# A nanobody against a Rhizobium BON domain

The target is a BON domain-containing protein from an unclassified Rhizobium, and the binder is a 125-residue nanobody.

Target sequence: MVMPERNFHGLRPQSDLETPNGASLETRVANALAKDGSLDASNIVVIDVNGQITLRGAVSSKAEARRATEVAGSIDGVSSIVNDLEIVAGNG

Starting design: EVQLVESGGGLVQPGGSLRLSCAASGFTVDNHTIAWFRQAPGKEREGVSGIIVEIDLPYYADSVKGRFTISSDNAKNTVYLQMNSLRPEDTAVYYCARAKEDIYGNLGPSKFDYWGKGTLVTVSS

Predicted starting complex, target first:
Amino acid sequence: MVMPERNFHGLRPQSDLETPNGASLETRVANALAKDGSLDASNIVVIDVNGQITLRGAVSSKAEARRATEVAGSIDGVSSIVNDLEIVAGNG
Amino acid sequence: EVQLVESGGGLVQPGGSLRLSCAASGFTVDNHTIAWFRQAPGKEREGVSGIIVEIDLPYYADSVKGRFTISSDNAKNTVYLQMNSLRPEDTAVYYCARAKEDIYGNLGPSKFDYWGKGTLVTVSS
């Protein structure tokens, strides 16, 4: 087996796994919702179809539905949001 | 059955204001997204503003943000577009439309299934 000569420049990009394709748009939106302190995202399902995000599930108020939609829309790569959230009034 | 009727268009000087109305019948606006589109001669119909009425969430195209305000009056089953600081490039036929689903963001015309016949807005000295 003949090895090619080494050069002092590394040939393997260090970014091979730094930005995995597994960080999907769907995941990035879901993470942003989970981190937002003004809403409870535990009952929200995020679905991505080519940059159109659908929000399904339940929130406790119109303000939370509004906030979830705004947060999702702020994520780079989101073209539009379909709001399919139910508002299940708990504490009024 | 489902109808959308625009009114309030007219001739106005640059810097002026107009308020457009979109009166709906055959459905309740509170359960839908209603949007305004416009089409100038020789141009494609473009989204201007929309509102998810139930959650009072408005959207604005960048070209009108800060100058236009969309709102609804559920008692009158009507959606309004307040247009301030009008410019000649705002001249167009304005249409209101009902979305197939509650949608926020990029307002593609294919997302809308019922359209009004339009009202003409002319901004000229």
């Amino acid at each position: 087996m003949v090895m090619p000569e080494r050069n002092f420049h590394g040939l393997r990009p260090q970014s091979d796994l730094e930005t995995p394709n597994g960080a999907s748009l769907e995941t990035r939106v879901a993470n942003a919702l989970a981190k937002d302190g003004s809403l409870d995202a535990s009952n929200i399902v995020v679905i991505d179809v080519n940059g159109q995000i659908t929000l399904r599930g339940a929130v406790s108020s119109k303000a939370e539905a509004r906030r979830a939609t705004e947060v999702a829309g702020s994520i780079d790569g989101v073209s539009s949001i379909v709001n399919d959230l139910e508002i299940v009034a708990g504490n009024g | 059955e489902v109808q959308l009727v625009e009114s309030g268009g007219g001739l106005v000087q640059p810097g002026g204001s107009l308020r457009l109305s979109c009166a709906a019948s055959g459905f309740t606006v509170d359960n839908h997204t209603i949007a305004w589109f416009r089409q100038a001669p020789g141009k494609e119909r473009e989204g201007v503003s929309g509102i998810i009425v139930e959650i009072d969430l408005p959207y604005y195209a960048d070209s009108v943000k800060g100058r236009f305000t969309i709102s609804s009056d559920n008692a009158k089953n009507t959606v309004y577009l307040q247009m301030n600081s009008l410019r000649p490039e705002d001249t167009a036929v304005y249409y209101c439309a009902r979305a197939k689903e509650d949608i926020y963001g990029n307002l593609g015309p294919s997302k809308f299934d019922y359209w009004g016949k339009g009202t003409l807005v002319t901004v000229s000295s």

Residues are numbered sequentially along each chain, not by an antibody scheme. All structures and binding outcomes here come from computation, not from laboratory measurement.

The starting design sits across a helix and a neighbouring strand of the target. From the binder's CDR2, I55 packs against the target's helical K62, A65 and R66 and makes a backbone hydrogen bond to R66, while L57 covers R66, T69 and E70.

CDR3 follows the strand. The binder's D102 and Y104 pair backbone to backbone with the target's N83 and I81, and Y104 also rests against T69 and I81. The binder's E101 and I103 lie on the target's V82 and S80 respectively, and its K111 hydrogen-bonds to the target's Q52.

## G105V

Grafting G105V onto the starting design greatly loosens its predicted grip. The binder's G105, in CDR3, only grazes the target's S79, and with valine no reliable bound arrangement emerges. Valine branches right beside the backbone and may restrict this loop unfavourably, though there are no new contacts to confirm it. The starting design remains the running best.

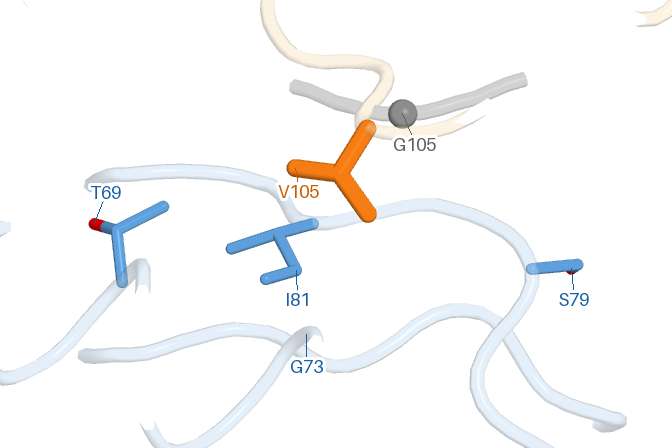
G105V near the target's T69, G73, S79 and I81, with the old side chain gray, the new one orange and target residues blue. Each close-up shows one of several predicted models, with close polar atoms joined by dashes; the text goes by what most predictions agree on, which may be fewer bonds.

## I55F

When introduced into this binder, I55F impairs predicted binding and is dropped. Phenylalanine still lies against the target's A65 and R66 and reaches N83, but it gives up the packing on K62 and the backbone hydrogen bond to R66. The rigid ring probably fits the helix less well than a smaller aliphatic group.

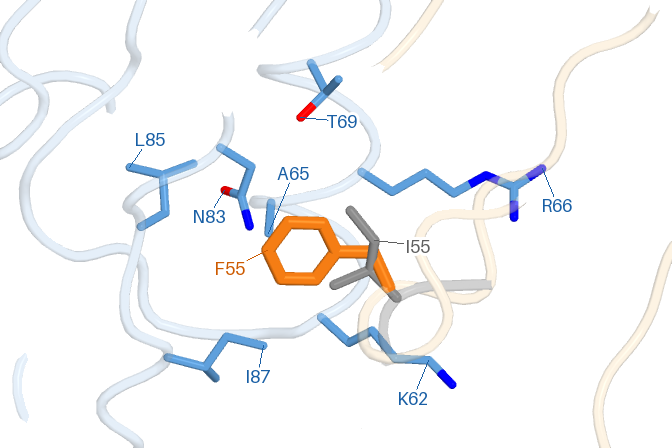
I55F with the target's K62, A65, R66, T69, N83, L85 and I87.

## I55L

The I55L candidate is predicted to perform like the running best. Leucine reproduces isoleucine's packing on the target's K62, A65 and R66 and preserves the backbone hydrogen bond. Size and aliphatic character seem to matter more here than where the side chain branches. With nothing gained, I55 stays.

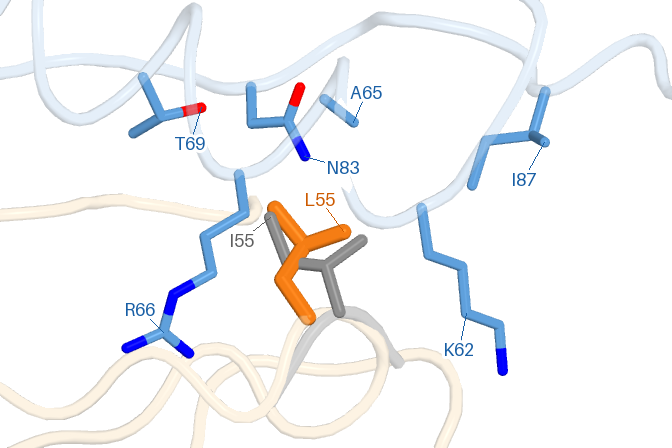
I55L with the target's K62, A65, R66, T69, N83 and I87.

## I52Y

With I52Y applied, binding is expected to fall sharply. The binder's I52, in CDR2, has only a glancing contact with the target's N83, and the tyrosine variant cannot be placed with confidence. So little lost contact does not explain the result; the larger ring may crowd the interface or disturb the binder's own loops. I52 is retained.

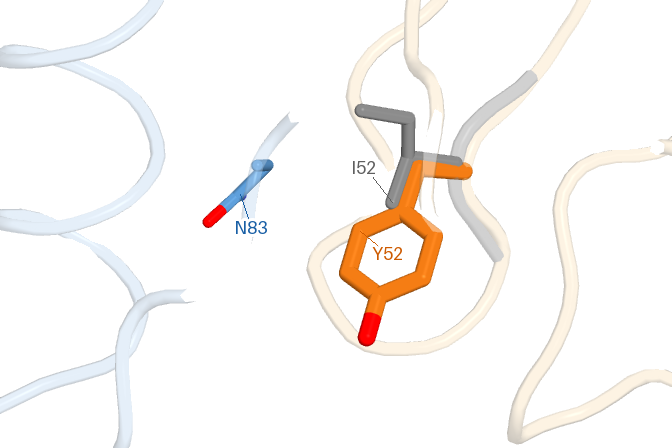
I52Y laid onto the earlier design's pose, beside the target's N83.

## L57Q

Following L57Q, modelled binding is reduced, and the edit is discarded. Leucine spans the target's R66, T69 and E70, whereas glutamine keeps hold of T69 alone. Although arginine and glutamate are charged, their carbon stems offer a nonpolar surface, which leucine apparently covers better than a polar amide does.

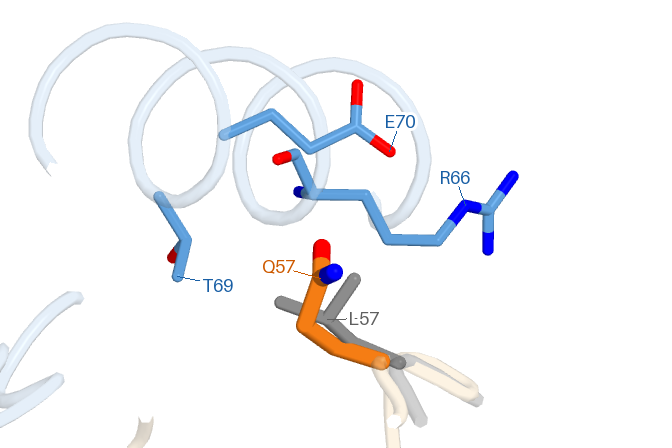
L57Q with the target's R66, T69 and E70.

## I103M

I103M gives a looser predicted binder than the running best. Isoleucine sits against the target's S80; methionine leaves it and merely brushes Q52, I81 and V82. Isoleucine is compact and suits an extended backbone, so it may support the pairing of its neighbours with the target strand better than flexible methionine. I103 stays.

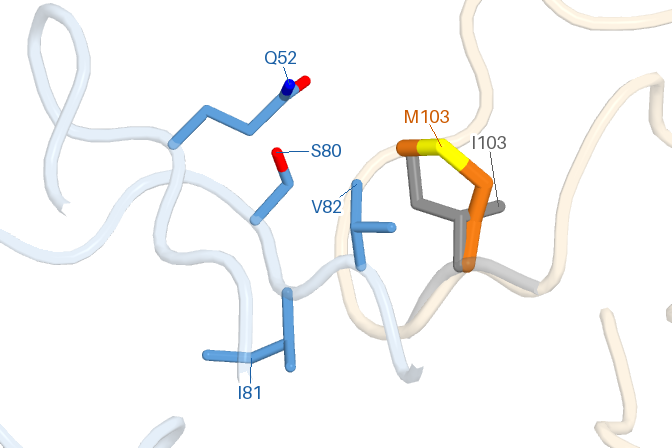
I103M with the target's Q52, S80, I81 and V82.

## L57Y

Grafting L57Y onto the running best severely weakens its modelled grip. Leucine's fit over the target's R66, T69 and E70 gives way to a complex with no dependable orientation. A plausible reading is that the broad ring cannot settle against the helix as leucine does. The edit is not kept.

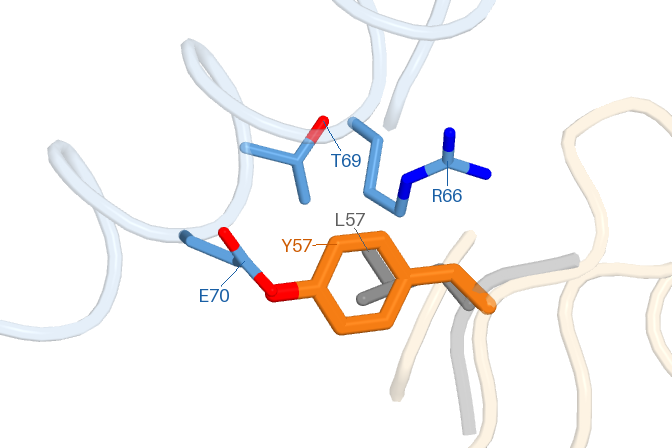
L57Y laid onto the earlier design's pose, with the target's R66, T69 and E70.

## D102G

Introducing D102G strongly impairs predicted binding. The binder's D102 pairs with the target's N83 through the backbone, which glycine could do in principle, yet no convincing bound structure results. Glycine's flexibility may make this stretch of CDR3 harder to hold in a pairing conformation. D102 is retained.

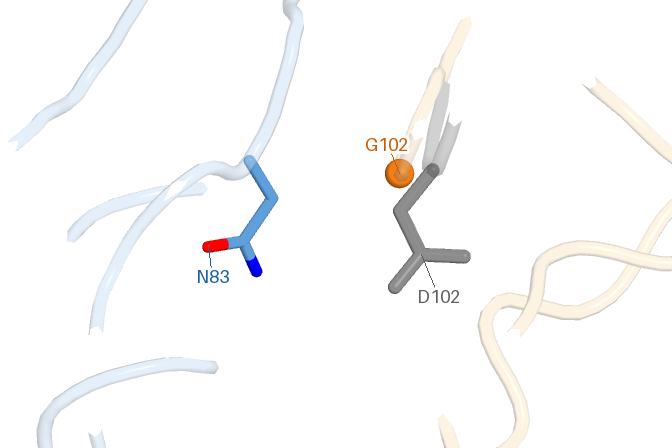
D102G beside the target's N83.

## E54Y

The E54Y candidate is computed to perform about as well as the running best. The binder's E54, in CDR2, hardly reaches the target's K62 and I87. Tyrosine packs against I87, hydrogen-bonds to the backbone of L85 and adds a backbone hydrogen bond to K62. Why these additions bring no benefit is unclear, and the edit is not carried forward.

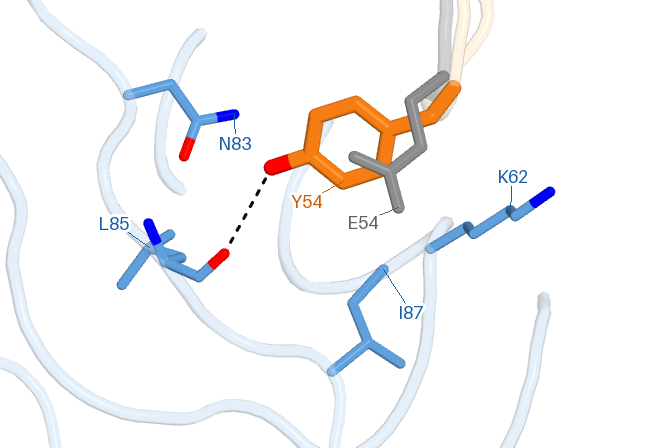
E54Y with the target's K62, N83, L85 and I87.

## E101R

With E101R applied, predicted binding is enhanced. Arginine keeps the packing on the target's V82 and forms a salt bridge with its D84. Putting a positive charge in place of a negative one near that aspartate likely helps, apparently enough to outweigh the like charge of the target's nearby R56. This candidate becomes the running best.

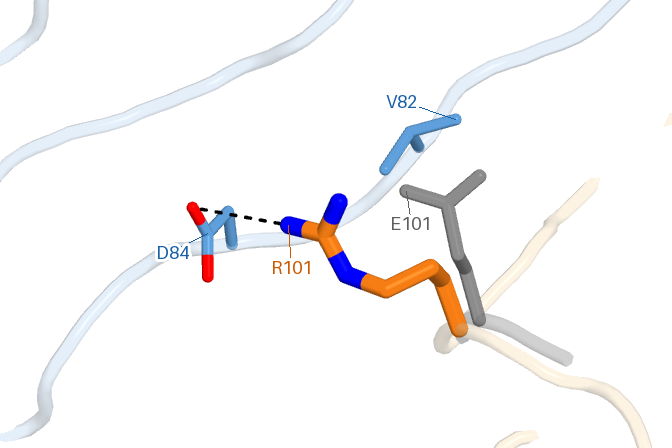
E101R with the target's V82 and D84.

## D102N

Following D102N, modelled binding is essentially unaltered. Asparagine preserves the backbone pairing with the target's N83, although it loses the packing that aspartate makes there in the running best. The two side chains are almost the same shape, which suggests that the negative charge is dispensable. The running best keeps D102.

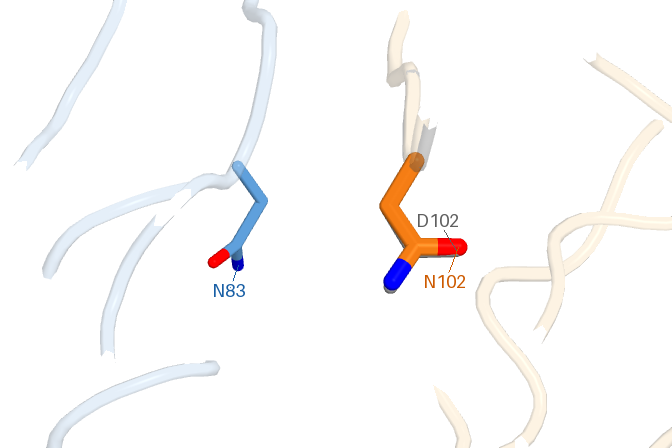
D102N beside the target's N83.

## L57F

L57F yields a far looser predicted binder than the running best and is rejected. In place of leucine's contacts with the target's R66, T69 and E70, there is no trustworthy placement at all. Since phenylalanine fares like tyrosine without having its hydroxyl, the likely problem for both is the bulk and flatness of the ring.

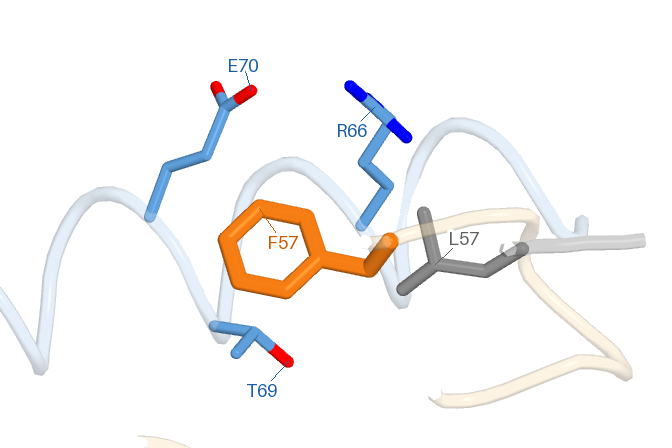
L57F with the target's R66, T69 and E70.

## K111E

Grafting K111E onto the running best improves its predicted grip. Glutamate hydrogen-bonds to the target's Q52 just as lysine does, since a glutamine amide can both donate and accept. Meanwhile the binder's R101 trades its salt bridge with D84 for its own hydrogen bond to Q52. Removing a positive charge from the loop that carries R101 may help it settle, but the contacts leave the cause open. The running best now carries E101R+K111E.

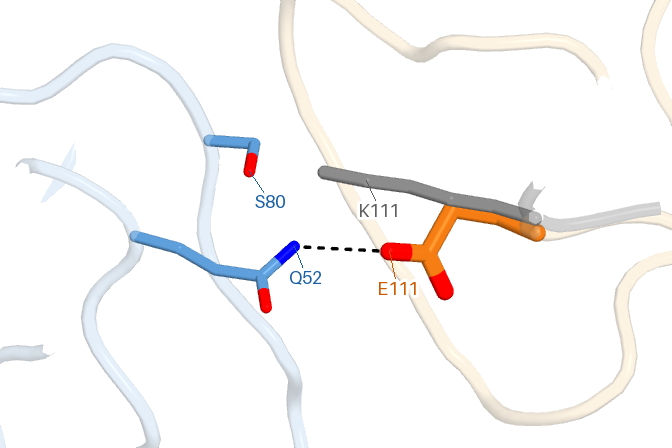
K111E with the target's Q52 and S80.

## D102N on E101R+K111E

When introduced into this updated binder, D102N has no appreciable effect on computed binding. Backbone pairing with the target's N83 persists, and this time it is asparagine that adds packing against it. That packing comes and goes without changing the outcome, so it seems to count for little. D102 again stays.

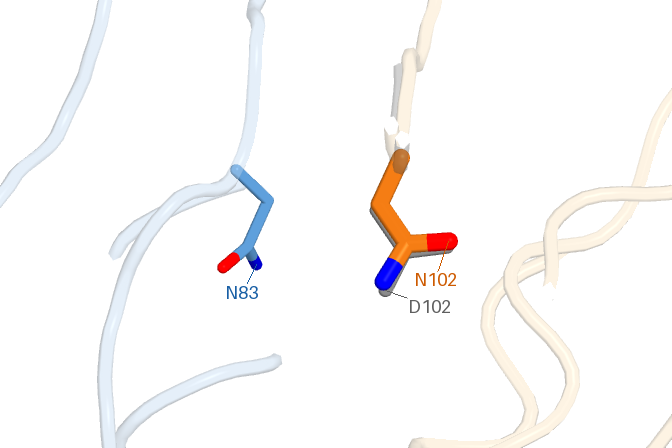
D102N in the updated binder, beside the target's N83.

## D102F

The D102F candidate is predicted to underperform the running best by a wide margin. Phenylalanine keeps the backbone pairing with the target's N83 and packs against it, and the binder's E54 now rests on the target's K62. These contacts do not account for the loss. Taken with glycine and asparagine, the result suggests a preference for a small polar side chain. D102 is kept.

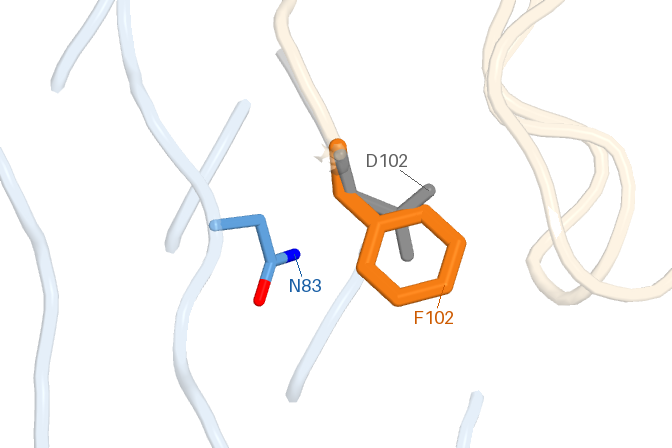
D102F beside the target's N83.

## G105L

With G105L applied, binding is expected to be enhanced, and the edit is adopted. Glycine only skims the target's S79 and S80, whereas leucine reaches G73 on the helix, where the lack of a side chain leaves room for a nonpolar partner.

Other contacts shift too. The binder's D56 gains a salt bridge and a backbone hydrogen bond to the target's R66, while I55 loses its bond to that residue. The binder's N106 takes over packing on S80 from I103 and gives up backbone pairing with S79.

Leucine is longer than valine and branches farther from the backbone, which may explain their opposite outcomes. Valine, however, is assessed only without E101R+K111E, so the comparison is imperfect.

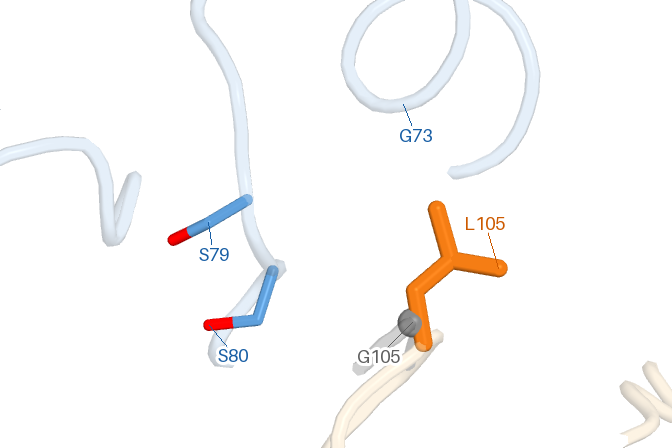
G105L with the target's G73, S79 and S80.

## The resulting design

The best design overall carries E101R+G105L+K111E. It is predicted to bind far better than the starting design, and its interface is modelled with confidence.

Final design: EVQLVESGGGLVQPGGSLRLSCAASGFTVDNHTIAWFRQAPGKEREGVSGIIVEIDLPYYADSVKGRFTISSDNAKNTVYLQMNSLRPEDTAVYYCARAKRDIYLNLGPSEFDYWGKGTLVTVSS

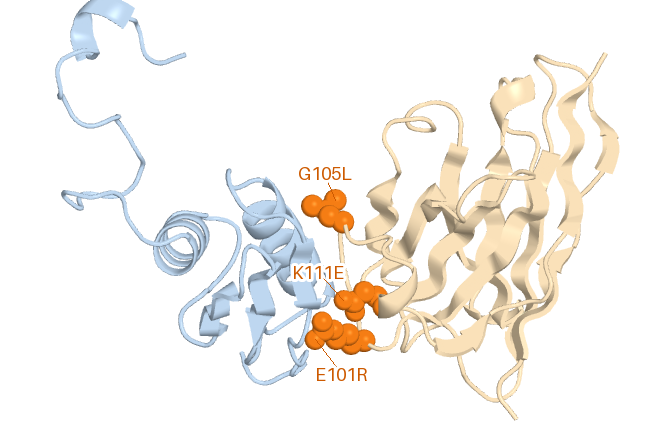
The final complex, with the target pale blue, the binder pale orange and the side chains that differ from the start as orange spheres.

## What this target wants from a binder

Along the target's helix, the predictions favour medium-sized aliphatic side chains: isoleucine or leucine at binder position 55, leucine at 57 and leucine at 105, facing G73. The binder's D56 complements them by pairing with the target's R66.

Along the strand, they favour backbone pairing from binder positions 102 and 104 to the target's N83 and I81, with aspartate or asparagine at 102. Y104, never varied, bridges helix and strand, and N106 lies on the target's S80. Arginine is preferred to glutamate at 101, where it meets the target's V82 and Q52. Alongside it, glutamate is preferred to lysine at 111, although E111 is not among the final design's main contacts.

The predictions argue against aromatic rings at binder positions 52, 55, 57 and 102, and against glutamine at 57, glycine at 102, methionine at 103 and valine at 105. Tyrosine at 54 is tolerated without benefit. Overall, they favour side chains whose size and shape suit this surface over those that simply touch more of it.